# Minibinder changes against a YecA family protein from Alteromonadaceae

Target sequence: MSDVTLPDYDDFDFLLQNNKLPCSASEVHGILCGSICGGMSEASREWLSIVRDFCLDGESVPEDVVSAMINLYKATFEQLKDGQLAFQIYLPEDDVSLTERAETLIEWLNGFLSSIGVQSVNLQAADEEIREAFQDLVAISKMDTELEETEENFQSFEEIVEYIRITAILCFGEFGDALPEDLPNKPTLH

Starting binder: MVTYADYEKSGMTAREFVLELIRRYDRGEGVTRTEVLVVLSRAIDHADEDEAEELQAILNEFLRR

Modelled complex:
Amino acid sequence: MSDVTLPDYDDFDFLLQNNKLPCSASEVHGILCGSICGGMSEASREWLSIVRDFCLDGESVPEDVVSAMINLYKATFEQLKDGQLAFQIYLPEDDVSLTERAETLIEWLNGFLSSIGVQSVNLQAADEEIREAFQDLVAISKMDTELEETEENFQSFEEIVEYIRITAILCFGEFGDALPEDLPNKPTLH
Amino acid sequence: MVTYADYEKSGMTAREFVLELIRRYDRGEGVTRTEVLVVLSRAIDHADEDEAEELQAILNEFLRR
Repeated sequence: MSDVTLPDYDDFDFLLQNNKLPCSASEVHGILCGSICGGMSEASREWLSIVRDFCLDGESVPEDVVSAMINLYKATFEQLKDGQLAFQIYLPEDDVSLTERAETLIEWLNGFLSSIGVQSVNLQAADEEIREAFQDLVAISKMDTELEETEENFQSFEEIVEYIRITAILCFGEFGDALPEDLPNKPTLH
Repeated sequence: MVTYADYEKSGMTAREFVLELIRRYDRGEGVTRTEVLVVLSRAIDHADEDEAEELQAILNEFLRR
């Protein structure tokens, strides 16, 4: 099981707020994940321009924020590369309202969908399951986030988060930039 | 779509439910890889130590498919 953990959500989100950047930690993480799951390499920094264009209105990113984003990118890549489903979606803790958690999940989703779209992945050639999952993610991104705090809604929210998480992992398997390996029975990669 | 809630209402053990899902997946009977992984992952999170170990072994084997 992977030992890689993401930097603390609140610390990263606070860093963004302190630098007056108009994005949430979840939105940034979504953009990074969409880049990775769409084939961007572990060493790449091309995701930085996507972050600027999609959620920072083209504003430059302060150096200490860039460093934090690089650390987040590398940790995220490591989690997705781990074959044991270690990847976790970057969301605030459950001490905030369910509505707020749902809103940040939508921010994550919008970042993910925008970024993976930039990677120009070939959805027409992808497994039908992947194509259907993308349709589901688009529908989820448009859901009403005003949720009563009932046990049913908490369970439904957890199911939606898990569905998105697994979908991202499967997208990485389909389109991601896995390092080449010489294995006796390894299939040909894309 | 088969969900963790479907398992909870089934009256089956997590092991029984997950193994049936995997059988349907292997036979192309309308169960997706995503559905198996979501149910398995949530079942592991809710299981006691002994059951979680058993379910983890099932997950590890499924991931090799």

All structures here were modeled, and every binding effect is a prediction drawn from them, not a measurement.

## Design 1: T3E and R42H

Once T3E and R42H were introduced into the binder, its predicted interaction with the target weakened. Neither version had a reliable pose, so contacts could not explain the drop. The starting sequence remained the baseline.

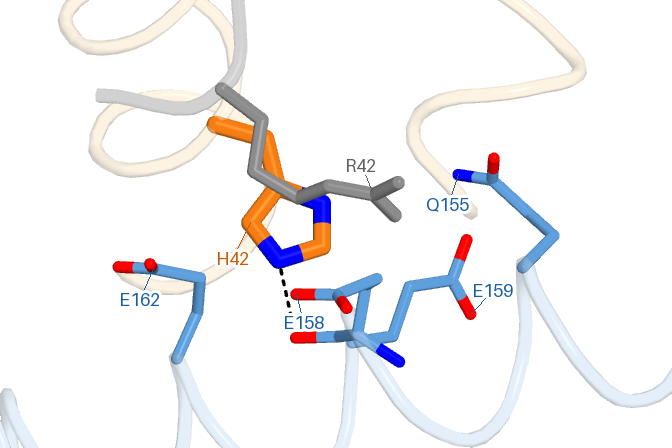
R42H near target Q155, E158, E159 and E162, with the old side chain gray, the new one orange and target residues blue. Dashes in these pictures mark polar contacts in a single prediction; the text goes by what most predictions agree on, which may be fewer bonds.

## Design 2: R33Y

Benchmarked against the baseline, the R33Y variant ranked higher for predicted binding. The binder now had a credible pose, with Y33 in helix 3 resting against target L170. An aromatic ring suits that nonpolar neighbor and may have helped settle the complex. R33Y was carried forward.

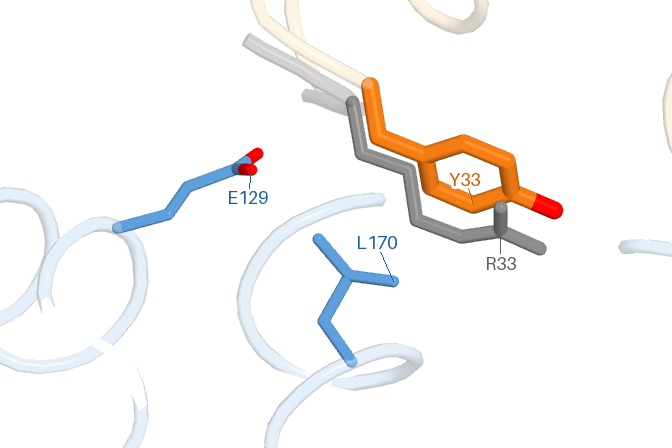
R33Y with target E129 and L170.

## Design 3: T34W, L37I and L59T

According to the prediction, the T34W, L37I and L59T variant bound far worse than the baseline. Binder T34 had hydrogen-bonded to target E129 and packed against Y163 and I166. Binder L37 had touched target L85 and I166, and L59, in helix 4, had also met L85. Tryptophan may have crowded the site, or the branched replacements fitted poorly. The pose became uncertain, and the changes were dropped.

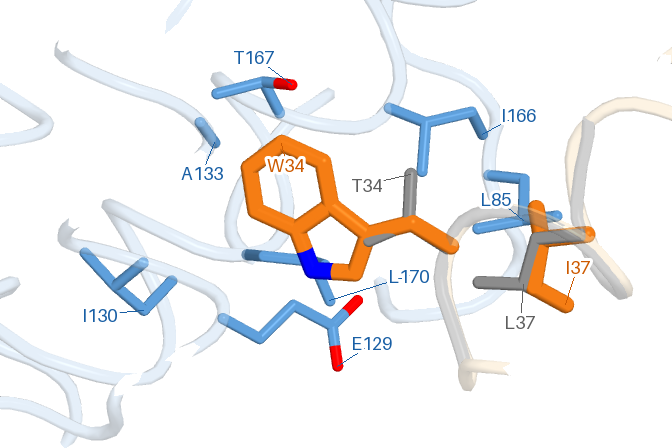
T34W and L37I, laid onto the earlier pose, with target L85, E129, I166 and L170.

## Design 4: L37E and L59V

With L37E and L59V, the modeled interaction weakened sharply. Glutamate put a charge where leucine had met target L85 and I166, while valine shortened the reach toward L85. Either could explain why no dependable pose remained. The baseline stood.

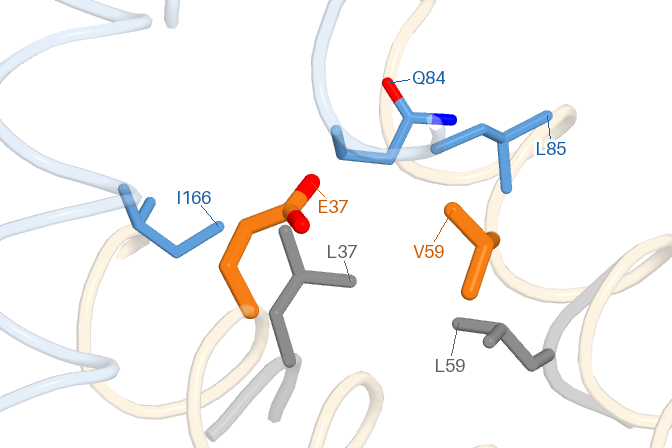
L37E and L59V with target Q84, L85 and I166.

## Design 5: Y25R and T34A

The Y25R and T34A variant ranked far below the baseline for predicted binding. Binder Y25, in helix 2, had made no stable contact, whereas alanine removed the hydroxyl that T34 had offered target E129. That loss may have mattered, but the variant could not be placed reliably and was set aside.

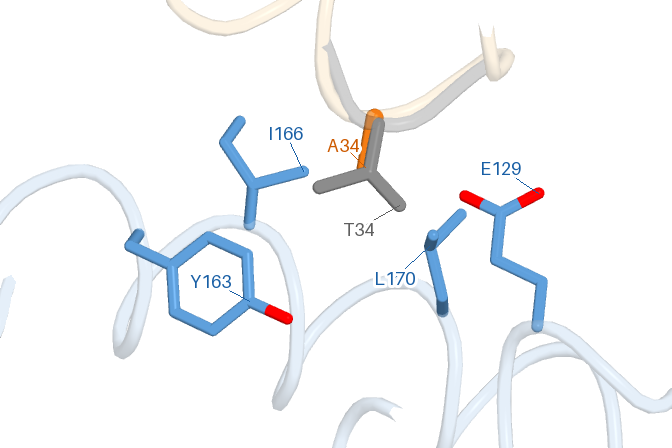
T34A, laid onto the earlier pose, with target E129, Y163, I166 and L170.

## Design 6: T3N, R42Y and L63T

The T3N, R42Y and L63T variant was predicted to bind far worse than the baseline. Binder R42, in helix 3, had hydrogen-bonded to target Q155 and lain along E158, E159 and E162, forming salt bridges with the first two. Binder L63 had packed against target L85, while T3 only grazed E159. Acidic and nonpolar sites were disturbed together, and the pose was no longer trustworthy. Nothing was kept.

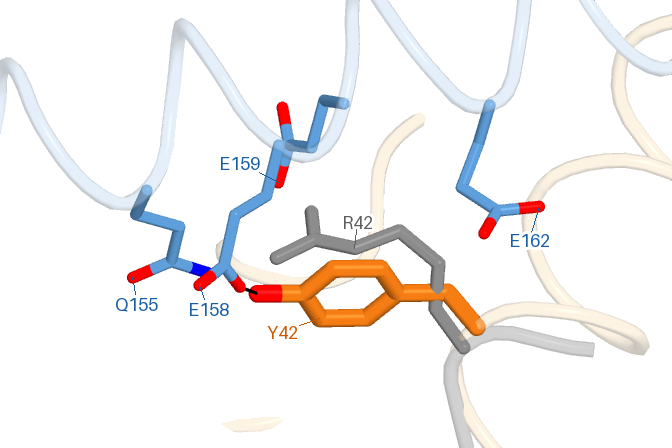
R42Y with target Q155, E158, E159 and E162.

## Design 7: S41N and R42Q

Once S41N and R42Q were introduced, the computed interaction became much weaker. Binder S41 had hydrogen-bonded to target E162 and R165, an arrangement the larger asparagine may not have fitted. Glutamine also removed the charge at position 42. No convincing pose emerged, and the baseline was unchanged.

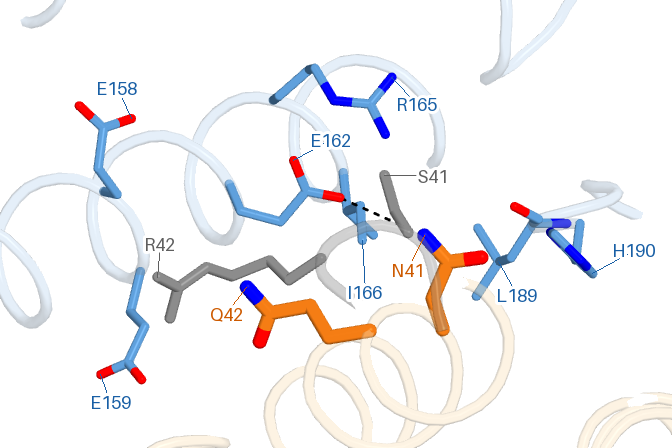
R42Q and S41N with target E158, E159, E162 and R165.

## Design 8: R42K and H46Y

Against the baseline, the R42K and H46Y variant ranked far lower for predicted binding. Lysine kept the positive charge, so charge there was not enough to preserve the pose. Binder H46 had only brushed target Q155 and E158, and tyrosine added bulk beside them. The cause was unresolved, and both changes were discarded.

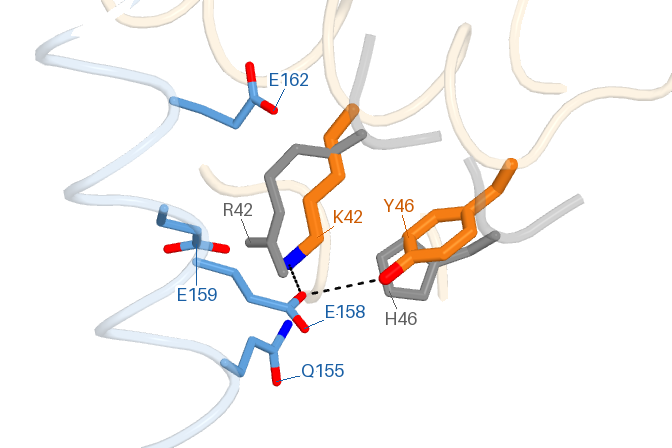
R42K and H46Y with target Q155, E158, E159 and E162.

## Design 9: Y25R and Y33R

According to the prediction, the Y25R and Y33R variant bound far better than the baseline. Binder R25 formed a salt bridge with target E129, where tyrosine had made no lasting contact. The restored R33 traded packing against L170 for a backbone hydrogen bond to E129, and binder T34 lost its bonds to that glutamate. This new baseline differed from the start only by Y25R, which pointed to the salt bridge as the likely gain.

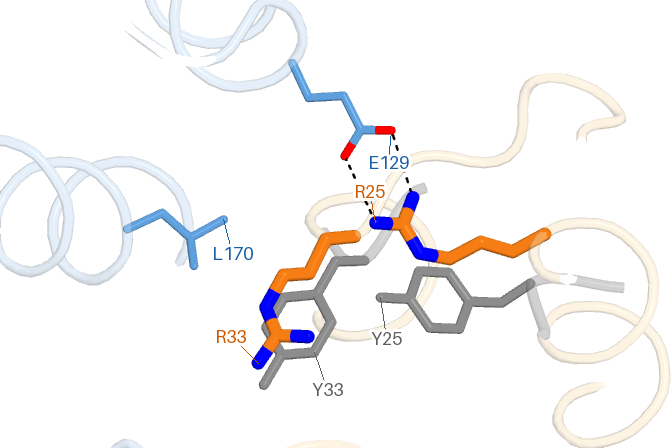
Y33R and Y25R with target E129 and L170.

## Design 10: T3I, R25L and L63M

With T3I, R25L and L63M, the predicted interaction weakened greatly. Leucine could not keep the salt bridge to target E129, and binder T34 bonded to that residue again. Binder I3 still only skimmed target E159, while position 63 shifted from Q84 to L85. The missing charge pair was a plausible cause, though not isolated. The baseline stood.

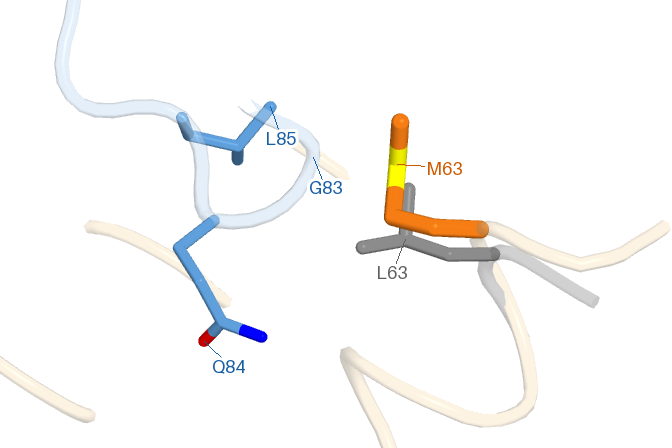
L63M with target G83, Q84 and L85.

## Design 11: A5S and R42M

The A5S and R42M variant ranked above the baseline for predicted binding. Binder S5, in helix 1, made a backbone hydrogen bond to target E159, which alanine had hardly reached. M42 gave up the Q155 hydrogen bond and E159 salt bridge but still packed along E158, E159 and E162. A long, flexible chain apparently served there without a charge. Both changes were kept, with their separate contributions unknown.

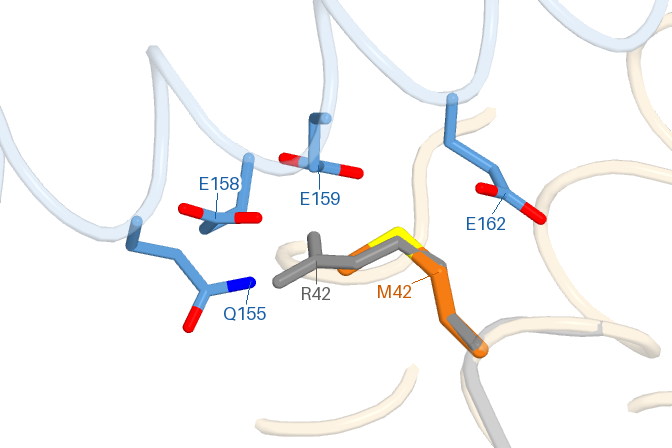
R42M with target Q155, E158, E159 and E162.

## Design 12: M42R, L63R and R65Q

The M42R, L63R and R65Q variant was expected to bind far worse than the baseline. Binder R42 regained its salt bridge to target E159 but no longer packed against E158. R63 hydrogen-bonded to the backbone of target G83, yet placed a charge beside nonpolar L85. At the binder's tail, Q65 lost the backbone hydrogen bond to target H190 and only grazed it. The new polar contacts apparently did not cover these costs, and nothing was kept.

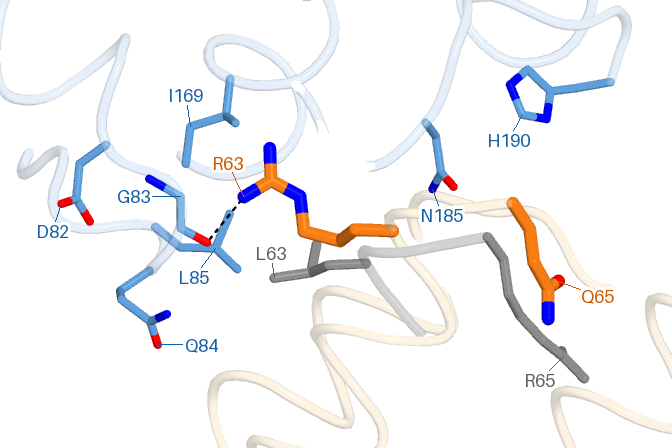
L63R and R65Q with target G83, Q84, L85 and H190.

## Design 13: R33L

Once R33L was introduced, the modeled interaction persisted essentially unaltered. The hydrogen bond to target E129 survived because it used the binder's backbone. Leucine exchanged a hydrogen bond to the backbone of target T188 for packing against L170, seemingly an even trade. The baseline retained R33.

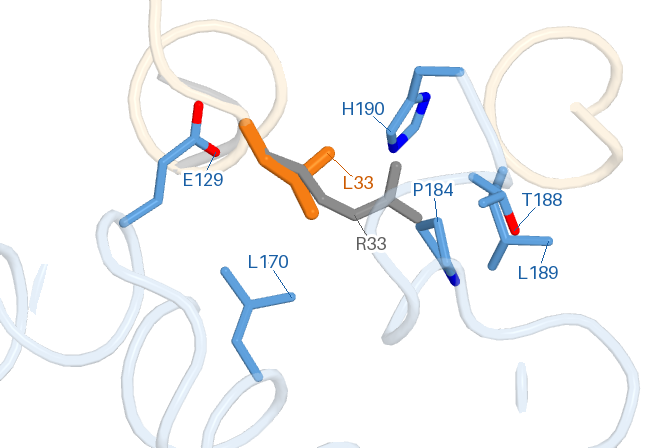
R33L with target E129, L170 and T188.

## Design 14: R25W

Benchmarked against the baseline, R25W ranked lower for predicted binding. Tryptophan packed against target H190 but forfeited the E129 salt bridge. Binder T34 again bonded to E129, and Y4 picked up target Q155, without making up the difference. This single change supported the value of a positive charge at position 25, and R25 stayed.

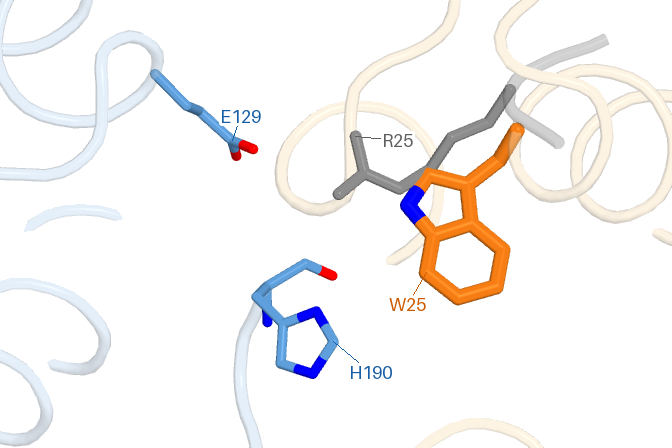
R25W with target E129 and H190.

## Design 15: L37F and L59Y

According to the prediction, the L37F and L59Y variant bound far worse than the baseline. Binder F37 still met target I166 and L170, and Y59 still met L85. Elsewhere, binder S5 gained a hydrogen bond to target E159, but Y4 lost its backbone bond there and L63 left L85. The larger rings may have nudged the helices out of position. Both leucines were retained.

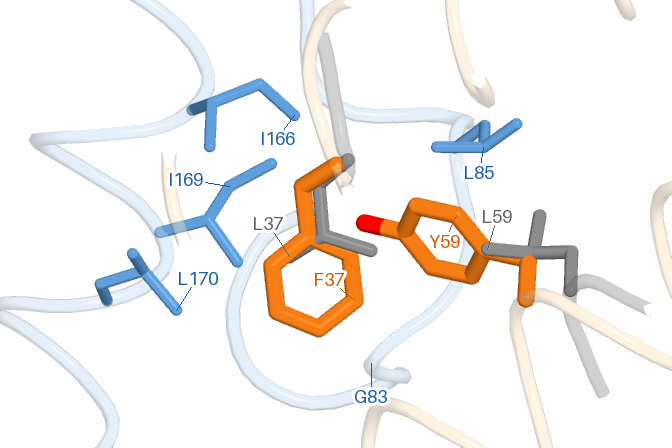
L37F and L59Y with target L85, I166 and L170.

## Design 16: M1R, T34A and D45R

With M1R, T34A and D45R, the predicted interaction strengthened. Binder D45, in helix 3, had sat near the like-charged target E162. R45 instead formed salt bridges with E158 and E162, though it lay close to target R165. Binder R1 packed against target Y163 as methionine had, A34 only lightly touched Y163, I166 and L170, and R33 gained packing against L170.

The charge reversal was the most plausible benefit, but it was not tested alone. T34A may have been tolerated here, unlike in design 5, because T34 no longer bonded to target E129. All three changes were kept.

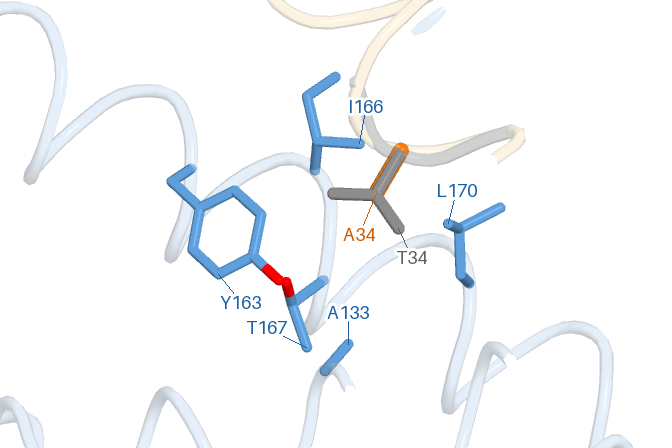
T34A with target Y163, I166 and L170.

## The resulting binder

Design 16 was the best overall, with a confidently modeled interface and far better predicted binding than the start. It carried M1R, A5S, Y25R, T34A, R42M and D45R.

Final binder: RVTYSDYEKSGMTAREFVLELIRRRDRGEGVTRAEVLVVLSMAIRHADEDEAEELQAILNEFLRR

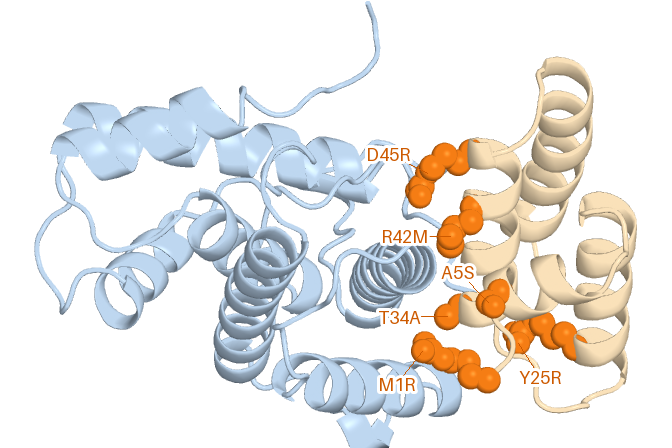
The final complex, with the target pale blue, the binder pale orange and side chains that differ from the start as orange spheres.

## What the predictions favored

The predictions favored positive charge facing the target's glutamates, most clearly binder R25 against E129, and probably R45 against E158 and E162. Along that second acidic patch, the best model had a long, flexible methionine at binder position 42, a small serine at 41 bonding to target E162 and R165, and H46 bonding to E158. Backbone hydrogen bonds from binder Y4 to target E159 and from position 33 to E129 added anchors, and position 33 accepted arginine or leucine.

The nonpolar surface favored medium-sized aliphatic side chains: binder L37 against target I166, V38 against Y163 and I166, and L59 and L63 against L85. The models argued against an uncharged residue at position 25 and, less directly, an acid at 45. Charged, polar or aromatic replacements for the interface leucines also looked worth avoiding, as did enlarging positions 34 and 41, although those were only tested alongside other changes.